# A nanobody against the proline loop of a transcriptional regulator

A proline sat just past the end of a helix, at the start of a loop, in the site studied here. The target was a transcriptional regulator from Burkholderiaceae, or possibly one domain of it, and the binder was a nanobody. Every structure and every change in binding described here came from computation, and none was measured.

Target sequence: MVKFPVSQLDRTFSALVDPTRRAILARLEREPGLSVTEIARPLPIKLPAVMKHLDVLSDAGLISRIKSGRTVSVELVAAPMEEAMAWLSRYQRFWSASLDRLANFVEGEDE

Starting nanobody: EVQLVESGGGLVQAGGSLRLSCVASGILVRDAIIAWYRQPPGNERDWVATILGENTRYADSVKGRFTVSRDNAKNTLYLQMNSLEPEDTATYYCWDLERGIWGQGTLVTVSS

Folding the sequences together gives this model.
Amino acid sequence: MVKFPVSQLDRTFSALVDPTRRAILARLEREPGLSVTEIARPLPIKLPAVMKHLDVLSDAGLISRIKSGRTVSVELVAAPMEEAMAWLSRYQRFWSASLDRLANFVEGEDE
Amino acid sequence: EVQLVESGGGLVQAGGSLRLSCVASGILVRDAIIAWYRQPPGNERDWVATILGENTRYADSVKGRFTVSRDNAKNTLYLQMNSLEPEDTATYYCWDLERGIWGQGTLVTVSS
């Protein structure tokens, strides 16, 4: 019996479960090239905990860290999100159809 | 859509206290990472404090004097500012970290 390896998709979803990690990714999308210090400053956790979050994101391939002099900047790497999006998209029609029916019902029979 | 509206600013004497409010709409504050920032006259915005769930963190310059709290029923965050100093004079903003949305700000002036 061999171990089952952790898939990239598993690492991606595991990384995205945490609201702090999602907020980090969202901020990096808006503000490319933030330093680790800049990312950590407004977060409600101490720097060692921030570093663990960045390690999880890096292990999932969702960020890369680039040292330039004394500064370590962080870049968003969106490719693993593409696979996660593809997986979720197989279910999109379930809620799109439901939202369309709800929207039609509300618009036609609201009051 | 998502809006953050600060209020409660004003003129206060050094040593005094003031409570700021940040009322959110379009999101639930209980689920958001929201930070207080301040912008002193002629300077950049600087981080003050952040709350997520039960976790709070404060800049060293305000630690022990400022307290962040949340009222989920009113969908409102508060910043209680005690022992105010003239250096606390600034426009105070709340900021949704994930969505990148800022409020309009509320001015706090601390006179000596």

Residues were numbered sequentially along each chain, without an antibody numbering scheme. The proline was the target's Pro42, in a loop that continued through Leu43, Pro44 and Ile45. A neighbouring helix supplied Ala23, Ile24, Arg27 and Arg30.

In the starting model, the nanobody's Tyr37, Trp47, Thr50, Trp95 and Leu97 surrounded Pro42, and its Asp46 formed a salt bridge with the target's Arg41. Each candidate carried one swap in the nanobody and was compared with the reference, the best design up to that point.

## CDR1 and CDR2 along the proline loop

The I33T swap in CDR1 came out behind in the prediction. Ile33 had only grazed the target's Pro19, Thr20, Ala23 and Pro44, and threonine kept no steady contact. The nanobody's Arg57 also lost its packing against the target's Ile45. A smaller, more polar side chain probably suited this largely nonpolar patch less well.

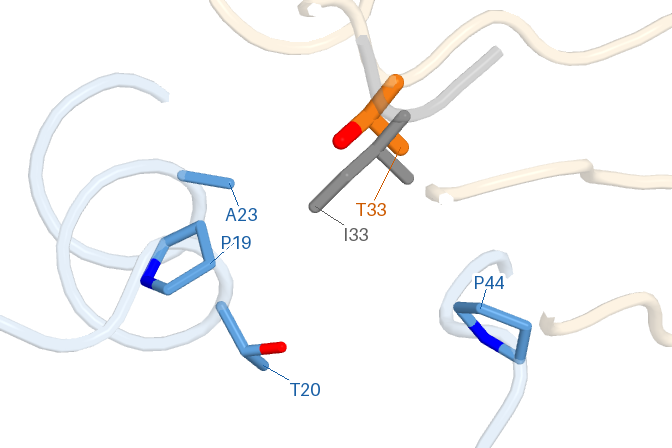
The I33T swap near Pro19, Thr20, Ala23 and Pro44, with the old side chain in gray, the new one in orange and target residues in blue. These views use one predicted model apiece and draw its polar contacts as dashes; only those that persist from model to model count as bonds in the text.

With T56S, in CDR2, the prediction was about level, and the reference stayed. Neither threonine nor serine made steady contact with the target, so the missing methyl group apparently mattered little. The nanobody's Leu97 gained a contact with the target's Leu43, without evident benefit.

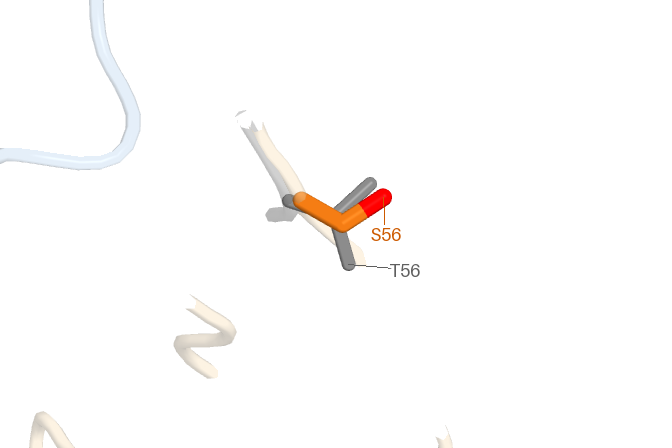
The T56S swap, with no target residue close enough to be drawn.

Next door, R57V fell far behind in the prediction. Arg57 had hydrogen-bonded to the target backbone at Ala40, Arg41, Leu43 and Ile45 while lying against Pro44 and Ile45. Carbonyl oxygens left exposed at the end of a helix are good partners for arginine's positively charged tip. Valine has no side-chain donor, and this candidate could not be placed reliably on the target.

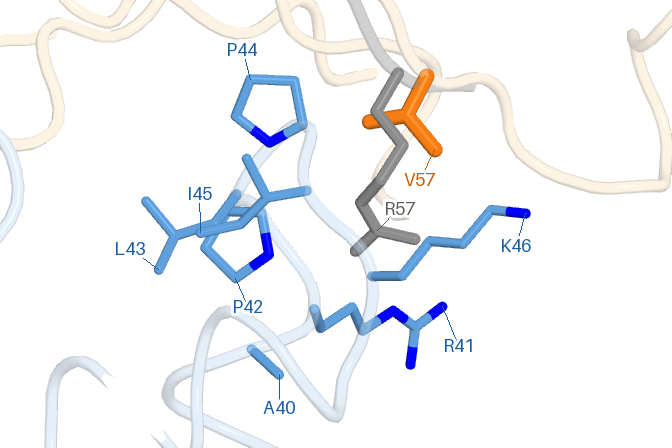
The R57V swap beside the target stretch from Ala40 to Lys46.

T50E, also in CDR2, came out far behind in the prediction. Thr50 had hydrogen-bonded to the backbone of the target's Pro42 and rested against Pro42 and Pro44. With glutamate, the modelled binding position became uncertain. A longer, negatively charged group was probably a poor fit here, since a proline's backbone offers only a hydrogen-bond acceptor.

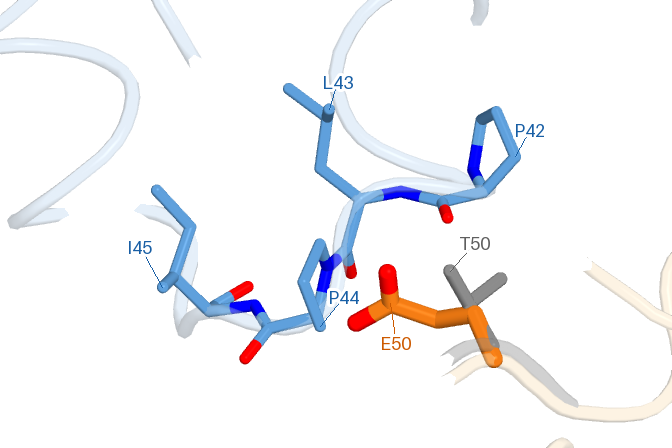
The T50E variant laid onto the earlier design's pose, near target residues Pro42 to Ile45.

## Contacts with the helix and the loop

In CDR3, the E98V candidate finished behind the reference in the prediction. Like glutamate, valine touched the target's Ala23 and hydrogen-bonded through its own backbone to Arg30, so the contacts did not explain the loss. Glutamate's negative charge may have suited this arginine-rich helix, although no salt bridge appeared there in the model.

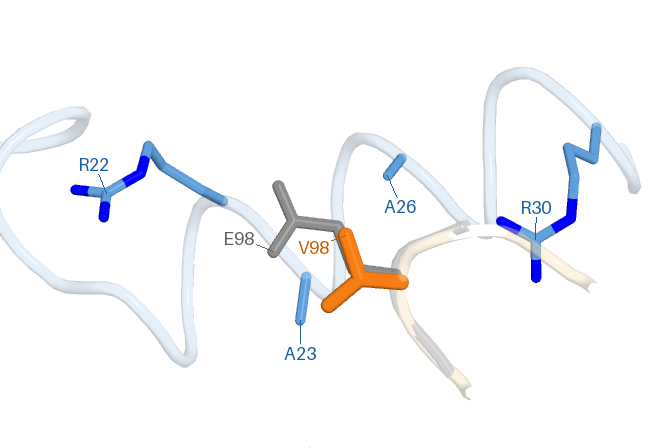
The E98V swap near the target's Arg22, Ala23, Ala26 and Arg30.

Back in CDR1, I33Q put the design far behind in the prediction. Isoleucine's light contacts with the target's Pro19, Thr20, Ala23 and Pro44 gave way to a complex with no dependable arrangement. Taken with the threonine result, this suggested that the position preferred a hydrophobic side chain, even one that made little direct contact.

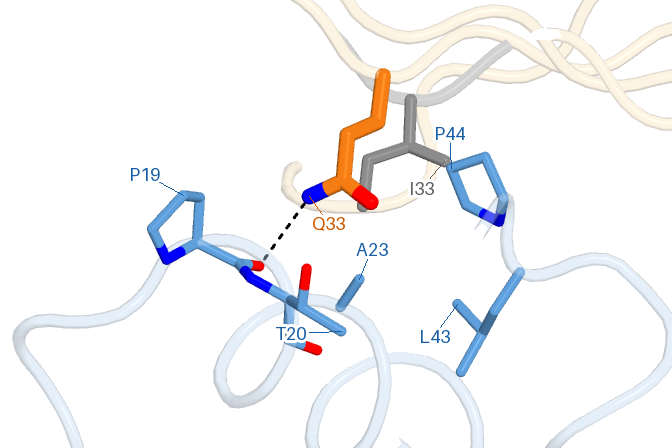
The I33Q swap near the target's Pro19, Thr20, Ala23, Leu43 and Pro44.

The prediction placed R57E far behind, and no trustworthy pose emerged. Arginine had donated hydrogen bonds to the backbone of the target's loop and adjoining helix end. Glutamate could not do so, and its negative charge would probably have been repelled by the same oxygens.

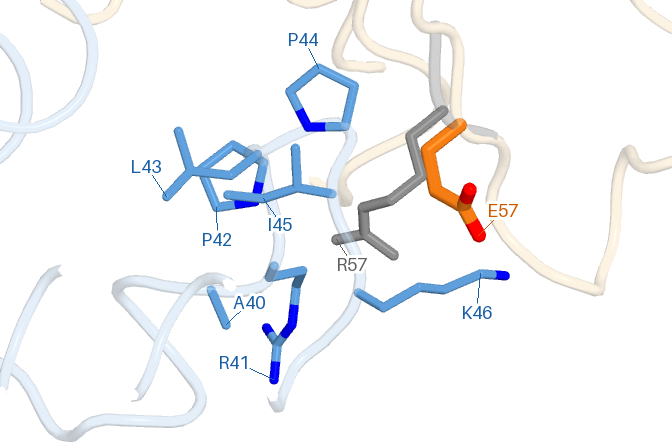
The R57E swap alongside target residues Ala40 to Lys46.

R57I likewise ended far behind in the prediction, with its placement on the target unresolved. Isoleucine might in principle have replaced arginine's nonpolar contact with the target's Pro44 and Ile45, but it could not supply the hydrogen bonds. Hydrophobic bulk alone seemed insufficient.

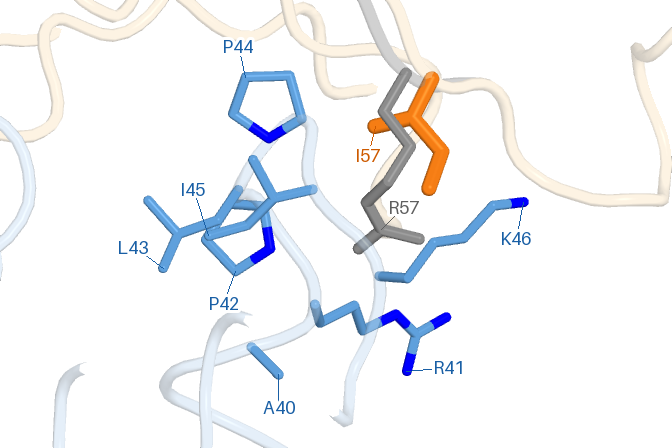
The R57I swap facing the target segment from Ala40 to Lys46.

## CDR3 against the helix

The R99I candidate came out ahead in the prediction and became the reference. Arg99 had merely brushed the target's Arg30, whereas Ile99 formed a hydrogen bond to it through its own backbone. Removing a positive charge beside Arg30 may have let CDR3 settle against the helix.

Other contacts shifted too. The nanobody's Ile33 now pressed on Ala23 and Pro44, and its Leu52 moved from Pro44 to Pro19. Its Thr50 lost packing against Pro42, as did its Arg57 against Ile45, so the gain could not be tied to a single contact.

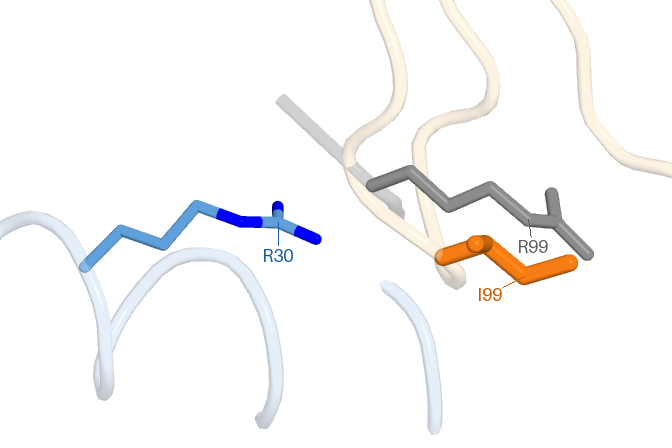
The R99I swap beside the target's Arg30.

Added to that design, L97Y moved ahead in the prediction and was carried forward. In the reference, Leu97 had touched the target's Pro42 and hydrogen-bonded through its backbone to Arg30. Tyrosine kept both interactions, extended the packing to Ala23, Ile24, Arg27 and Leu43, and hydrogen-bonded to the backbone of Ile39. Its ring appeared to fill the space between helix and loop, with the hydroxyl finding a polar partner.

Around it, the nanobody's Thr50 regained its packing on Pro42, and Leu52 returned from Pro19 to Pro44. Ile33 exchanged Ala23 and Pro44 for Leu43.

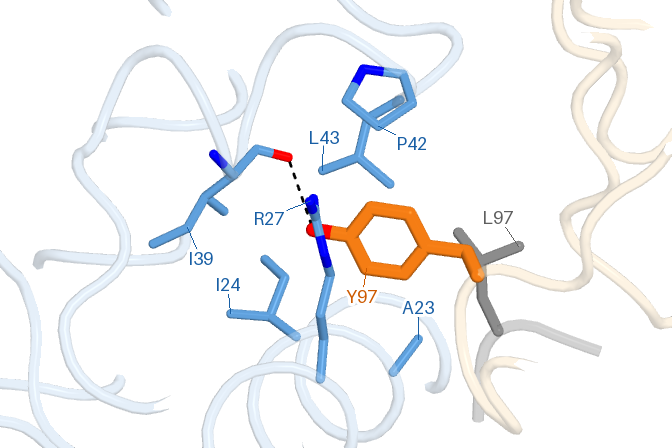
The L97Y swap among the target's Ala23, Ile24, Arg27, Ile39, Pro42 and Leu43.

Y97Q dropped far behind this new reference in the prediction. Tyrosine's broad contact with the target's helix and loop was replaced by no reliable pose at all. Glutamine can form hydrogen bonds, but it probably lacked the nonpolar surface that both leucine and tyrosine had offered.

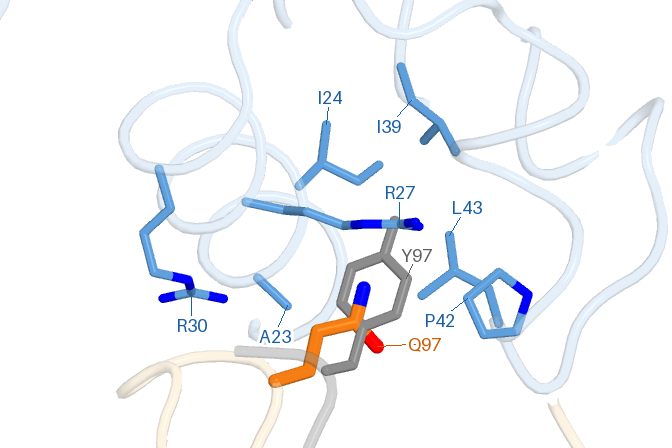
The Y97Q swap near the target's Ala23, Ile24, Arg27, Arg30, Ile39, Pro42 and Leu43.

Further along CDR3, G100M came out far behind in the prediction. Gly100 had been in faint contact with the target's Arg30, and with methionine the model could not settle on a binding position. The side chain may have crowded the helix or disturbed a backbone shape that glycine allowed.

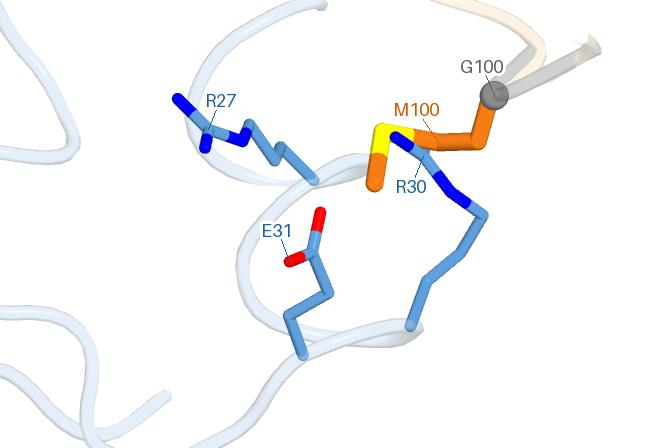
The G100M variant laid onto the earlier design's pose, near the target's Arg27, Arg30 and Glu31.

For Y97W, the predicted result was also far behind the reference, and the pose was uncertain. Tryptophan kept an aromatic surface, but its larger ring system may not have fitted between the target's Ile24, Arg27 and Pro42. It also lacked the hydroxyl that had presumably reached Ile39.

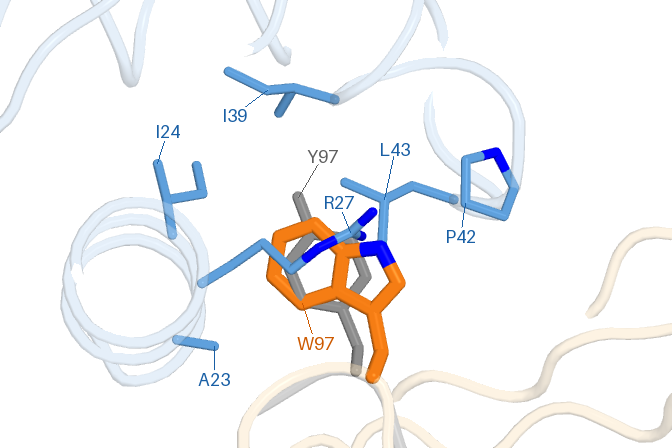
The Y97W swap among the target's Ala23, Ile24, Arg27, Ile39, Pro42 and Leu43.

G100A added only a methyl group, yet the candidate landed far behind in the prediction. Alanine lay against the target's Arg30, which glycine had scarcely reached, while the nanobody's Tyr97 and Glu98 both lost their backbone hydrogen bonds to that arginine. The new packing apparently displaced more valuable interactions. Together with methionine, this suggested that the position had little tolerance for a side chain.

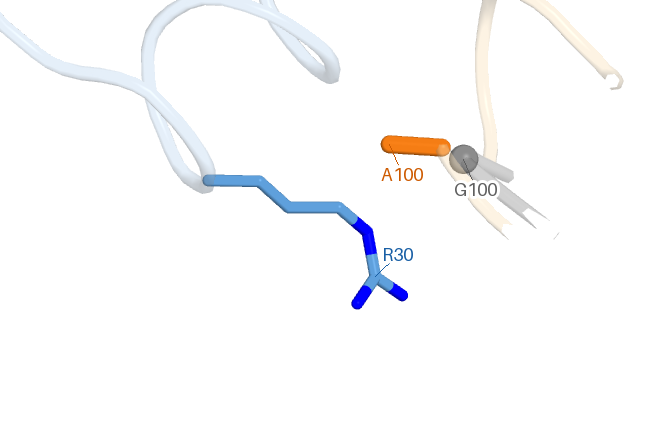
The G100A swap next to the target's Arg30.

## CDR2 beside Pro42 and Pro44

The T50S swap came out ahead in the prediction and gave a new reference. Serine preserved threonine's hydrogen bond to the backbone of the target's Pro42 and its contact with Pro44, but no longer packed against Pro42. No new contact accounted for the gain. Losing the methyl group may have eased a tight fit while keeping the hydroxyl, a reading consistent with the glutamate result.

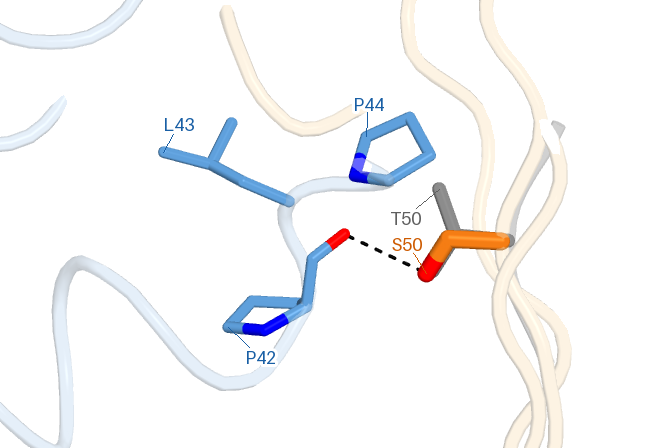
The T50S swap near the target's Pro42, Leu43 and Pro44.

On that background, R57L finished behind in the prediction. Leucine kept the contact with the target's Pro44 but lost arginine's hydrogen bonds to the backbone of Ala40, Arg41 and Leu43. The setback was milder than with valine, glutamate or isoleucine, although those had been tested on a different reference. Every replacement lacked a side-chain donor, which pointed to hydrogen bonding as arginine's main contribution.

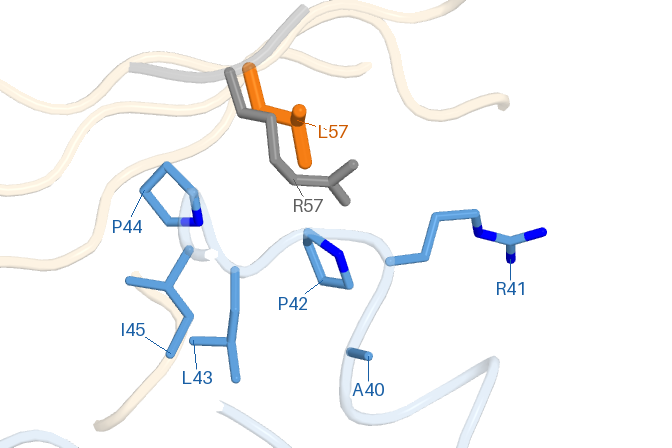
The R57L swap beside target residues Ala40 to Ile45.

## The assembled interface

The best design carried R99I, L97Y and T50S. It came out far ahead of the starting nanobody in predicted binding, and its interface was modelled with confidence.

Final nanobody: EVQLVESGGGLVQAGGSLRLSCVASGILVRDAIIAWYRQPPGNERDWVASILGENTRYADSVKGRFTVSRDNAKNTLYLQMNSLEPEDTATYYCWDYEIGIWGQGTLVTVSS

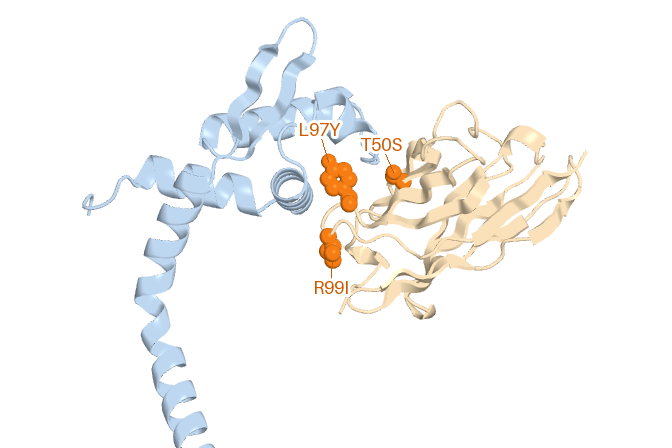
The whole final complex, with the target in pale blue, the nanobody in pale orange and the side chains that differ from the start as orange spheres.

Along the target's proline loop, the predictions favored an arginine at binder position 57 to hydrogen-bond with the backbone, a small hydroxyl-bearing serine at 50 and a hydrophobic isoleucine at 33. The binder's Trp47, Leu52 and Trp95 also covered the prolines, though they were never varied. Against the helix, the predictions favored tyrosine at 97 to bridge helix and loop, glutamate over valine at 98, isoleucine over arginine at 99 and glycine at 100.

The changes to avoid, on this computed evidence, were a polar residue at binder position 33, a long acidic one at 50, loss of the donor at 57, and glutamine or tryptophan at 97. Added bulk at 100 was also disfavored, probably because the CDR3 backbone needed clear access to the target's Arg30.